# A nanobody against hydrogenase maturation factor HypA

Target, HypA from Lentisphaerota: MHELALATSLVEQITAVMKYERASKLHSVRISIGRFSGVEKVALKFAFPMAAERTPAAGAKLIVEITDMKLKCRACGKETIAEIPLAKCGKCDSLDVEVVCGRELIIKSMEIE

Starting nanobody, numbered sequentially along the chain: QVQLVETGGGLVQAGGSLRLSCATSGFVSNILVIGWYRQAPGKERELVASIILGTNTNYADSVKGRFTISRDNAKNTISLEMNSLKPDDTAVYYCNILIFKGGVTHNWGQGTQVTVSS

Here is the predicted structure of the unmutated complex.
């Protein structure tokens, strides 16, 4: 259910890009998801064909990459990789951190016709 | 909400060059398309150059080989380098980003005037 909603949102984004490109067919799409996002890769890959049916994205291959959550500490200035699903500096334990990447689902590339 | 501010417009003689810049307000995630548009008096707004998904660049036929779009993520800026300018390039230039945030939305700057004299 969660992954079906994500797949629907992904197809919305894909379709918007395809319109901009005047593309008629999507062969594949590469996305990244965060390690701590709670998104199950296998479930998302299963849900994607369902969401894409009767859209220009129908039949496309979904390629899923996992990314680490990178943090930039505003207190000590260091960058660390989050080891737990908590945005806390891995060096000084400050909660005053910026999530630099690895939080959101991102389209990395699309192979279109 | 994302604010875009264009700079670098002005008056230039034909054959000259300008560099437009577009500053984004803070970090913007999940950008689908970055684009520069222009609108000449009495004409409709037209796409000049775009970056799609951070990698695929496109240009209008009228500017190919003369204009270059680029993005500097470290500075949160989008640039349009314009070389070999012609009077027909005279227009208000706008930057635009297409983002996904609860839906797909266009975000526009206020525009900067470019005037090319003969």
């Amino acid at each position: 259910m969660h992954e079906l909603a994500l797949a629907t949102s992904l197809v919305e984004q894909i379709t918007a890009v395809m319109k901009y490109e005047r593309a008629s067919k999507l062969h594949s799409v590469r996305i990244s998801i965060g390690r701590f996002s709670g998104v199950e890769k296998v479930a998302l890959k299963f849900a994607f064909p369902m969401a894409a049916e009767r859209t220009p994205a129908a039949g496309a291959k979904l390629i899923v990459e996992i990314t680490d959550m990178k943090l930039k500490c505003r207190a000590c200035g260091k960058e660390t990789i989050a080891e737990i699903p908590l945005a806390k500096c891995g060096k000084c334990d400050s909660l005053d951190v910026e999530v630099v990447c690895g939080r959101e689902l991102i389209i990395k590339s699309m192979e279109i016709e | 909400q994302v604010q875009l501010v264009e700079t670098g417009g002005g008056l230039v003689q034909a054959g000259g060059s300008l560099r437009l810049s577009c500053a984004t307000s803070g970090f913007v995630s999940n950008i689908l398309v970055i684009g520069w548009y222009r609108q000449a008096p009495g004409k409709e707004r037209e796409l000049v150059a775009s970056i799609i998904l951070g990698t695929n660049t496109n240009y209008a036929d009228s500017v190919k080989g003369r204009f270059t779009i680029s993005r500097d993520n470290a500075k949160n800026t989008i640039s349009l380098e314009m070389n070999s300018l012609k009077p027909d390039d005279t227009a208000v230039y706008y930057c635009n980003i297409l983002i996904f945030k609860g839906g797909v939305t266009h975000n526009w700057g206020q525009g900067t005037q470019v005037t090319v004299s003969s």

All structures and binding outcomes here come from computed predictions, not measurements.

## The CDR loops and the target helix

Q: Are N30A and L32I together predicted to improve binding, or are they a liability?

A: They are a serious liability, leaving no reliable modelled pose. In the starting binder's CDR1, N30 hydrogen-bonds to target Q13, and L32 packs against target Q13 and V17. Alanine cannot make that side-chain bond, and isoleucine branches closer to the backbone, so either edit may contribute.

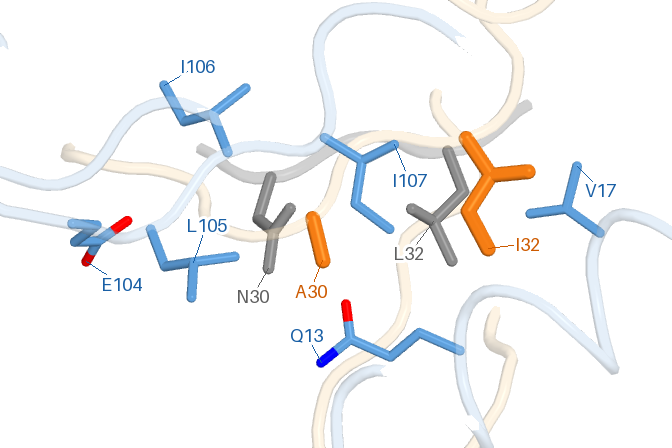
N30A and L32I near target Q13 and V17, with old side chains gray, new ones orange and target residues blue. Dashes in these pictures mark polar contacts in a single prediction; the text goes by what most predictions agree on, which may be fewer bonds.

Q: Is the G54Q, H106E variant predicted to bind less well than the starting design?

A: No, it binds better in the model and becomes the working design. CDR2 position 54 has no stable target contact before or after. In CDR3, E106 grazes target Y20, where histidine made no steady contact, and the backbone of binder V104 gains a hydrogen bond to target E12. That bond may help, but neither edit can be credited alone.

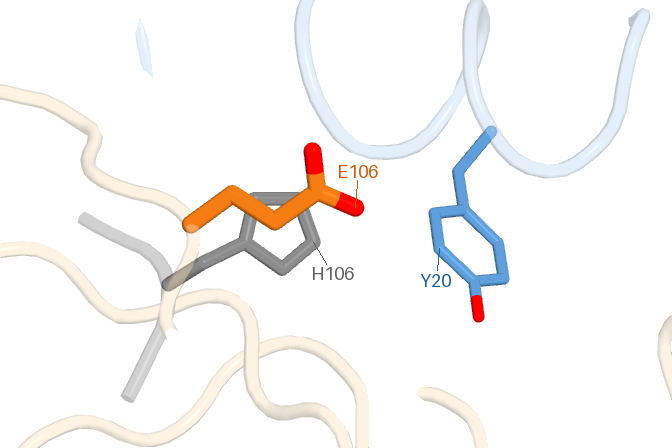
H106E beside target Y20.

## CDR2 and the target strand

Q: Is the L53N, L98I variant predicted to be a stronger or weaker binder than the working design?

A: Much weaker, with no dependable pose. Binder L53 in CDR2 lies against target I107, S109 and M110, a largely nonpolar patch that probably suits asparagine poorly. Binder L98 in CDR3 rests on target A16 and Y20, where isoleucine's different shape could also be costly.

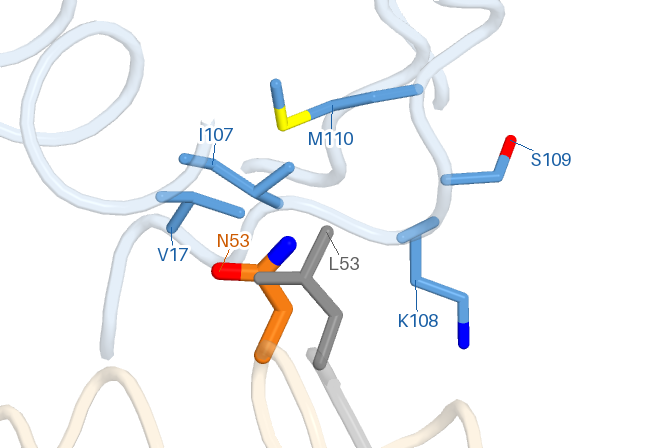
L53N near target I107, S109 and M110.

Q: Do I34M and N56Q improve predicted binding, or are they a liability?

A: They improve it, and both join the working design. Neither original residue touches the target steadily. Q56, longer than asparagine by one carbon, packs on target S109 and hydrogen-bonds to the backbone of target M110, while M34 in CDR1 just brushes target Y20.

Binder V33 gains packing on target V17, and framework Y37 and L47 on target Y20, though the binder's V104 backbone bond is lost. Glutamine's reach is a plausible contributor.

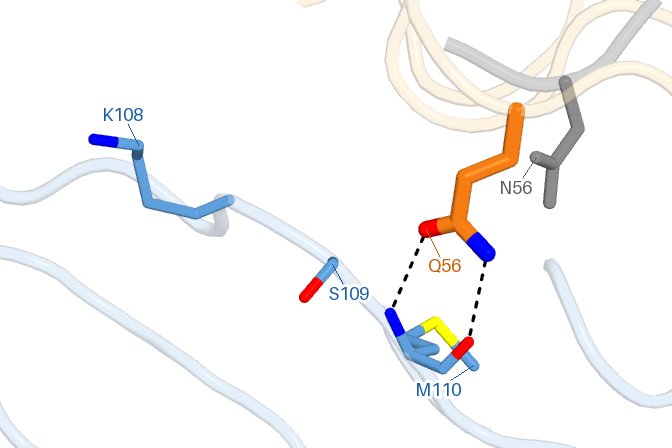
N56Q beside target K108, S109 and M110.

Q: With L32Y and T55L, is the binder expected to hold the target less well than the working design?

A: Yes, far less well, and no trustworthy pose emerges. Binder T55 only skims target K108, whereas L32 sits against target Q13 and V17. Tyrosine's ring may fit poorly there, although this round cannot separate it from T55L.

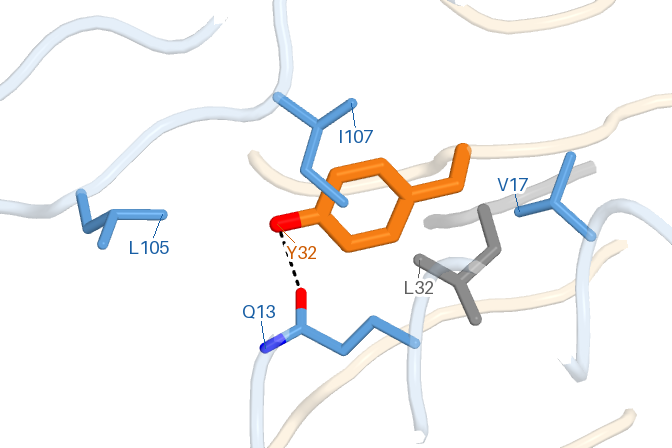
L32Y near target Q13 and V17.

Q: Do G35N and Q56L make a stronger or weaker predicted binder?

A: A much weaker one. Leucine has no amide to bond with the backbone of target M110, and L56 loses the packing on target S109 too. In CDR1, N35 presses on target Y20, which glycine hardly touches, while binder Y37 and L47 lose that ring, perhaps crowded out. Binder S50 also loses its hydrogen bond to target E21. A new bond from binder S29 to target E104 does not make up the difference.

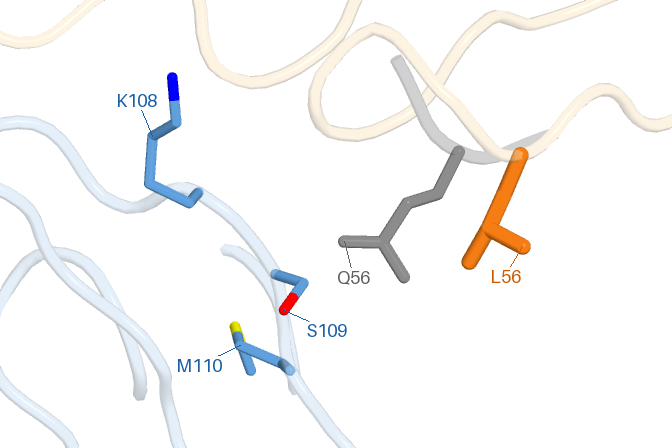
Q56L beside target S109 and M110.

## Along the helix, from target S9 to E21

Q: Is F100Y predicted to help binding, or is it a liability?

A: Neither; it is about neutral and is not kept. Binder F100 in CDR3 packs on target E12 and Q13. Tyrosine preserves that packing and adds hydrogen bonds to target S9 and E12. These may merely replace bonds to water, giving little net gain.

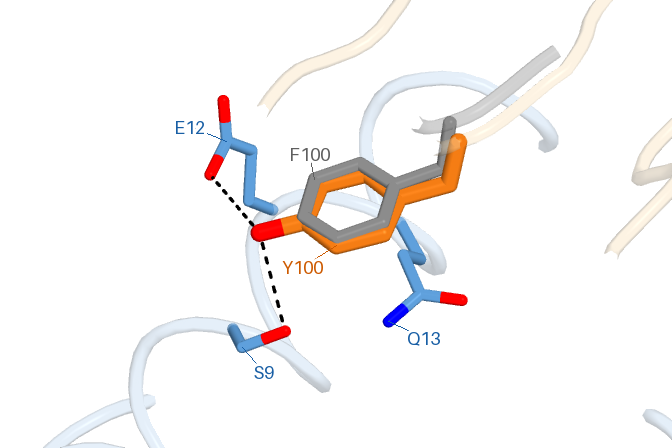
F100Y beside target S9, E12 and Q13.

Q: Does the L98Q variant bind less well than the working design in the prediction?

A: Yes, far less well, and its pose is uncertain. Binder L98 covers the methyl group of target A16 and the ring of target Y20. Glutamine's amide probably gives up water there without finding a partner. As a lone edit, it shows that position 98 matters.

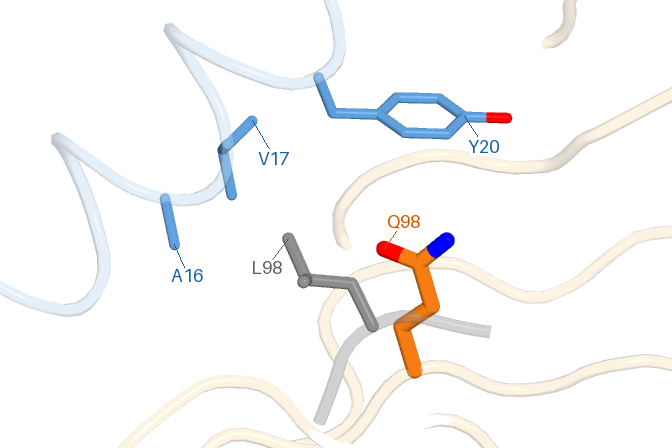
L98Q near target A16, V17 and Y20.

Q: Is the S50D, E106P variant expected to be stronger or weaker than the working design?

A: Much weaker. Binder S50 in CDR2 hydrogen-bonds to target E21, whereas D50 puts a negative charge beside that glutamate, making repulsion a likely cause. P106 grazes target Y20 as E106 does, but proline could also distort CDR3. Binder Y37 and L47 lose their packing on target Y20, while binder I52 gains some on target V17.

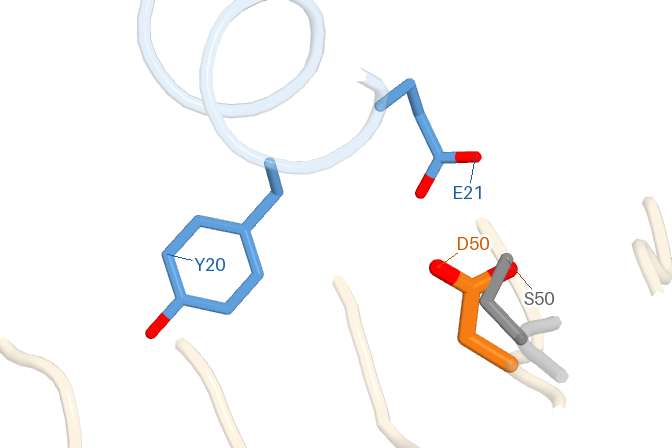
S50D beside target Y20 and E21.

## The surface around target V17

Q: Do V33I and L53F improve modelled binding, or are they a liability?

A: They are a major liability. Binder I33 packs on target V17 and Y20, as valine does. F53 keeps target I107 and M110 but trades target S109 for V17.

Binder I52 gains packing on target V17, binder E106 packs on target Y20, and binder T55 bonds to the backbone of target K108, while binder L47 loses target Y20. The added bulk may shift the fit, but the contacts do not clearly explain so large a drop.

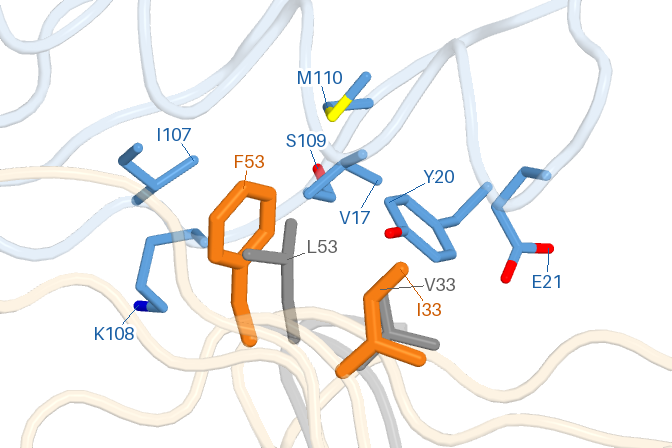
L53F and V33I near target V17, Y20, I107 and M110.

Q: Is the S50G, L53Y variant predicted to bind less well than the working design?

A: Yes, by a wide margin, with no reliable pose. Glycine removes the binder hydroxyl that bonds to target E21, and tyrosine puts a large, polar-tipped ring where leucine fits against target I107, S109 and M110. Either could be responsible.

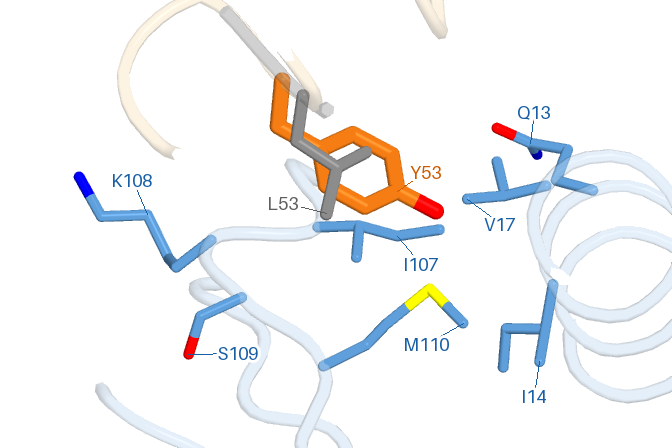
L53Y near target V17, I107, S109 and M110.

Q: Does L32I alone give a stronger or weaker predicted binder?

A: Weaker. Binder I32 keeps target V17 but loses target Q13, and new packing by binder I52 on target V17 and binder F100 on target S9 does not compensate. The two side chains are isomers, so shape probably matters here. The steeper fall in the first round hints that N30A adds harm, though the underlying design has since changed.

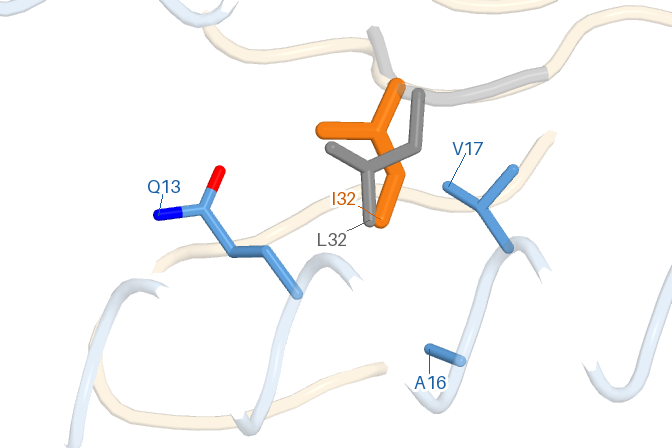
L32I beside target Q13, A16 and V17.

## CDR3 from target E12 to Y20

Q: Are T57L and N96L predicted to improve binding, or to be a liability?

A: They improve it and are carried forward. Position 57 in CDR2 makes no lasting target contact either way. In CDR3, N96 both packs on and hydrogen-bonds to target Y20, while L96 only packs.

Binder E106 now bonds to and packs on that tyrosine, and binder Y37 bonds to its backbone, as binder V33 and L47 lose their packing on it. This rearrangement may explain the gain, but the share of each edit is unknown.

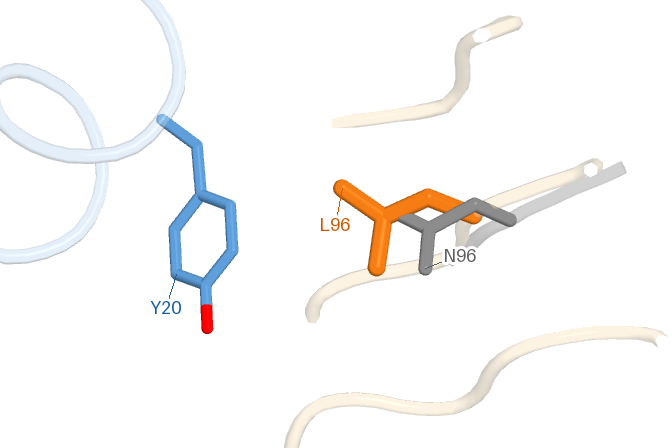
N96L beside target Y20.

Q: With F100R and V104K, is the binder expected to bind less well than the working design?

A: Yes, far less well. Binder R100 packs on target Q13 as phenylalanine does. Binder K104 keeps target A16 but loses valine's packing on target E12. Neither new positive charge forms a salt bridge with that glutamate, so the pair may sacrifice snug nonpolar contact for no return.

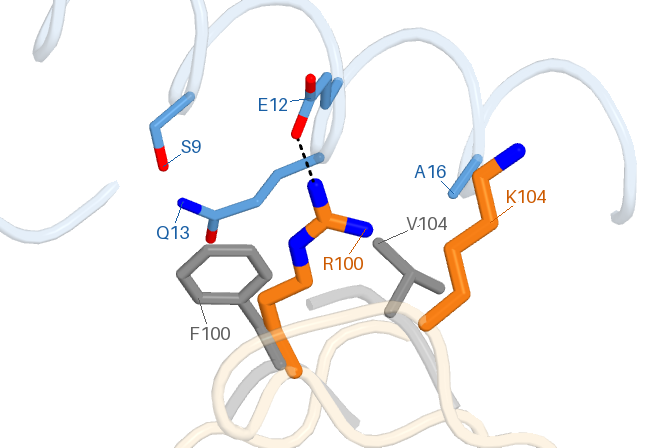
F100R and V104K near target E12, Q13 and A16.

Q: Is the L96T variant a stronger or weaker predicted binder than the working design?

A: Stronger, and it becomes the working design. Binder T96 keeps the packing on target Y20 and adds a hydrogen bond to it. Binder V33 returns to that ring, and binder Y37 bonds to and packs on target R22, while binder L98 and E106 lose their contacts with target Y20.

Asparagine at 96 also bonds to the tyrosine, so the bond is probably only part of the reason. Threonine's compact shape may let its neighbours settle better.

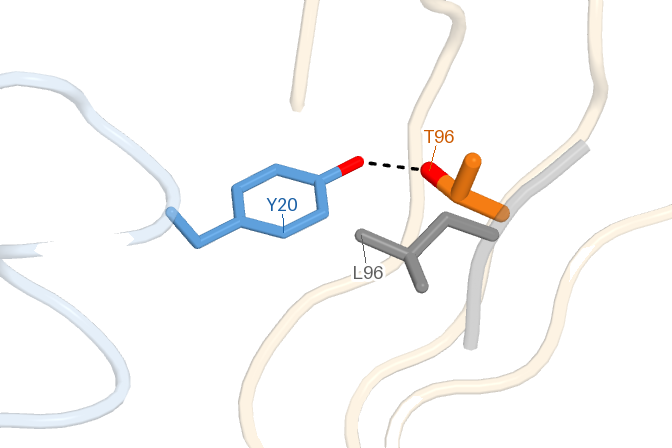
L96T beside target Y20.

## CDR1 against target Q13 and V17

Q: Do L32F and G103Y improve predicted binding, or are they a liability?

A: They are a large liability. Binder F32 retains packing on target Q13 and V17. In CDR3, G103 lightly touches target E12, whereas Y103 has no steady contact, and binder V104 loses target E12. Meanwhile, the backbone of binder R45 bonds to target R22, and binder L98 regains target Y20.

The contacts leave the size of the drop unexplained. Extra bulk at 32 or the loss of glycine's flexibility could be responsible.

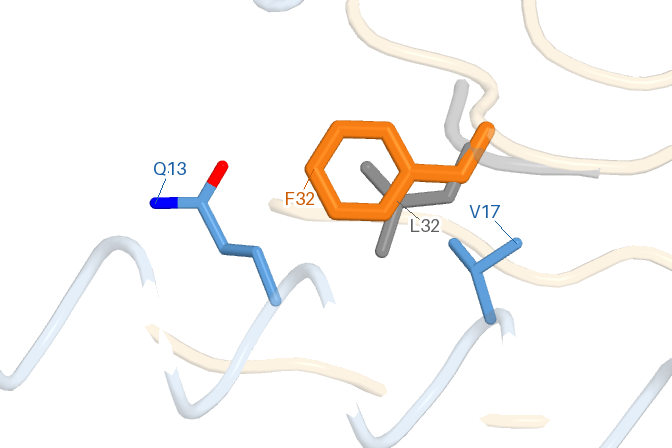
L32F beside target Q13 and V17.

Q: Is the L32W variant predicted to bind less well than the working design?

A: Yes, far less well. Binder W32 keeps target Q13 but loses target V17, and renewed packing of binder L98 on target Y20 does not offset this. Tryptophan seems too bulky to span both residues as leucine does.

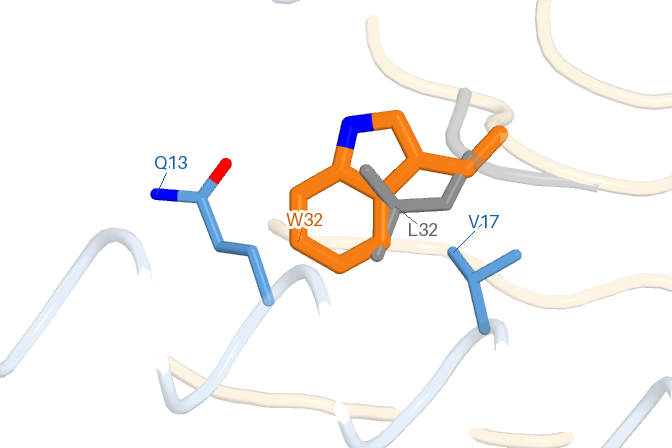
L32W beside target Q13 and V17.

## The whole interface

The best design overall carries I34M, G54Q, N56Q, T57L, N96T and H106E. It is predicted to bind far better than the starting nanobody, with a confidently modelled interface.

Its sequence: QVQLVETGGGLVQAGGSLRLSCATSGFVSNILVMGWYRQAPGKERELVASIILQTQLNYADSVKGRFTISRDNAKNTISLEMNSLKPDDTAVYYCTILIFKGGVTENWGQGTQVTVSS

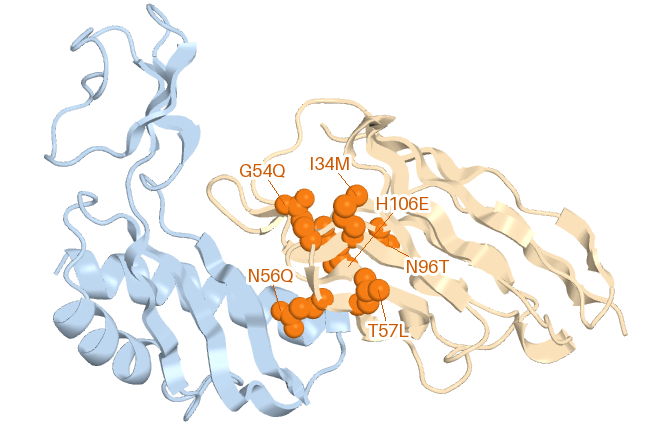
The final complex, with the target pale blue, the binder pale orange and side chains that differ from the start as orange spheres.

The predictions favor closely fitting nonpolar side chains along the target helix: leucine at binder 32 against target Q13 and V17, leucine at 98 against target A16 and V17, and valine at 104 against target E12 and A16. Phenylalanine or tyrosine serves at binder 100, over target Q13. Target Y20 is best surrounded by binder V33, Y37, L47 and a compact, hydrogen-bonding T96, with Y37 also reaching target R22.

At target E21, the favored design offers neutral hydrogen-bond donors, binder S50 and N58, with packing from I52 and L47. On the target strand, it uses binder L53 against I107, S109 and M110, and binder Q56 to reach the M110 backbone.

The predictions argue most directly against isoleucine or tryptophan at binder 32 and glutamine at 98. Paired edits suggest, less certainly, avoiding other rings at 32, rings or asparagine at 53, leucine at 56, a negative charge at 50, and positive charges at 100 and 104.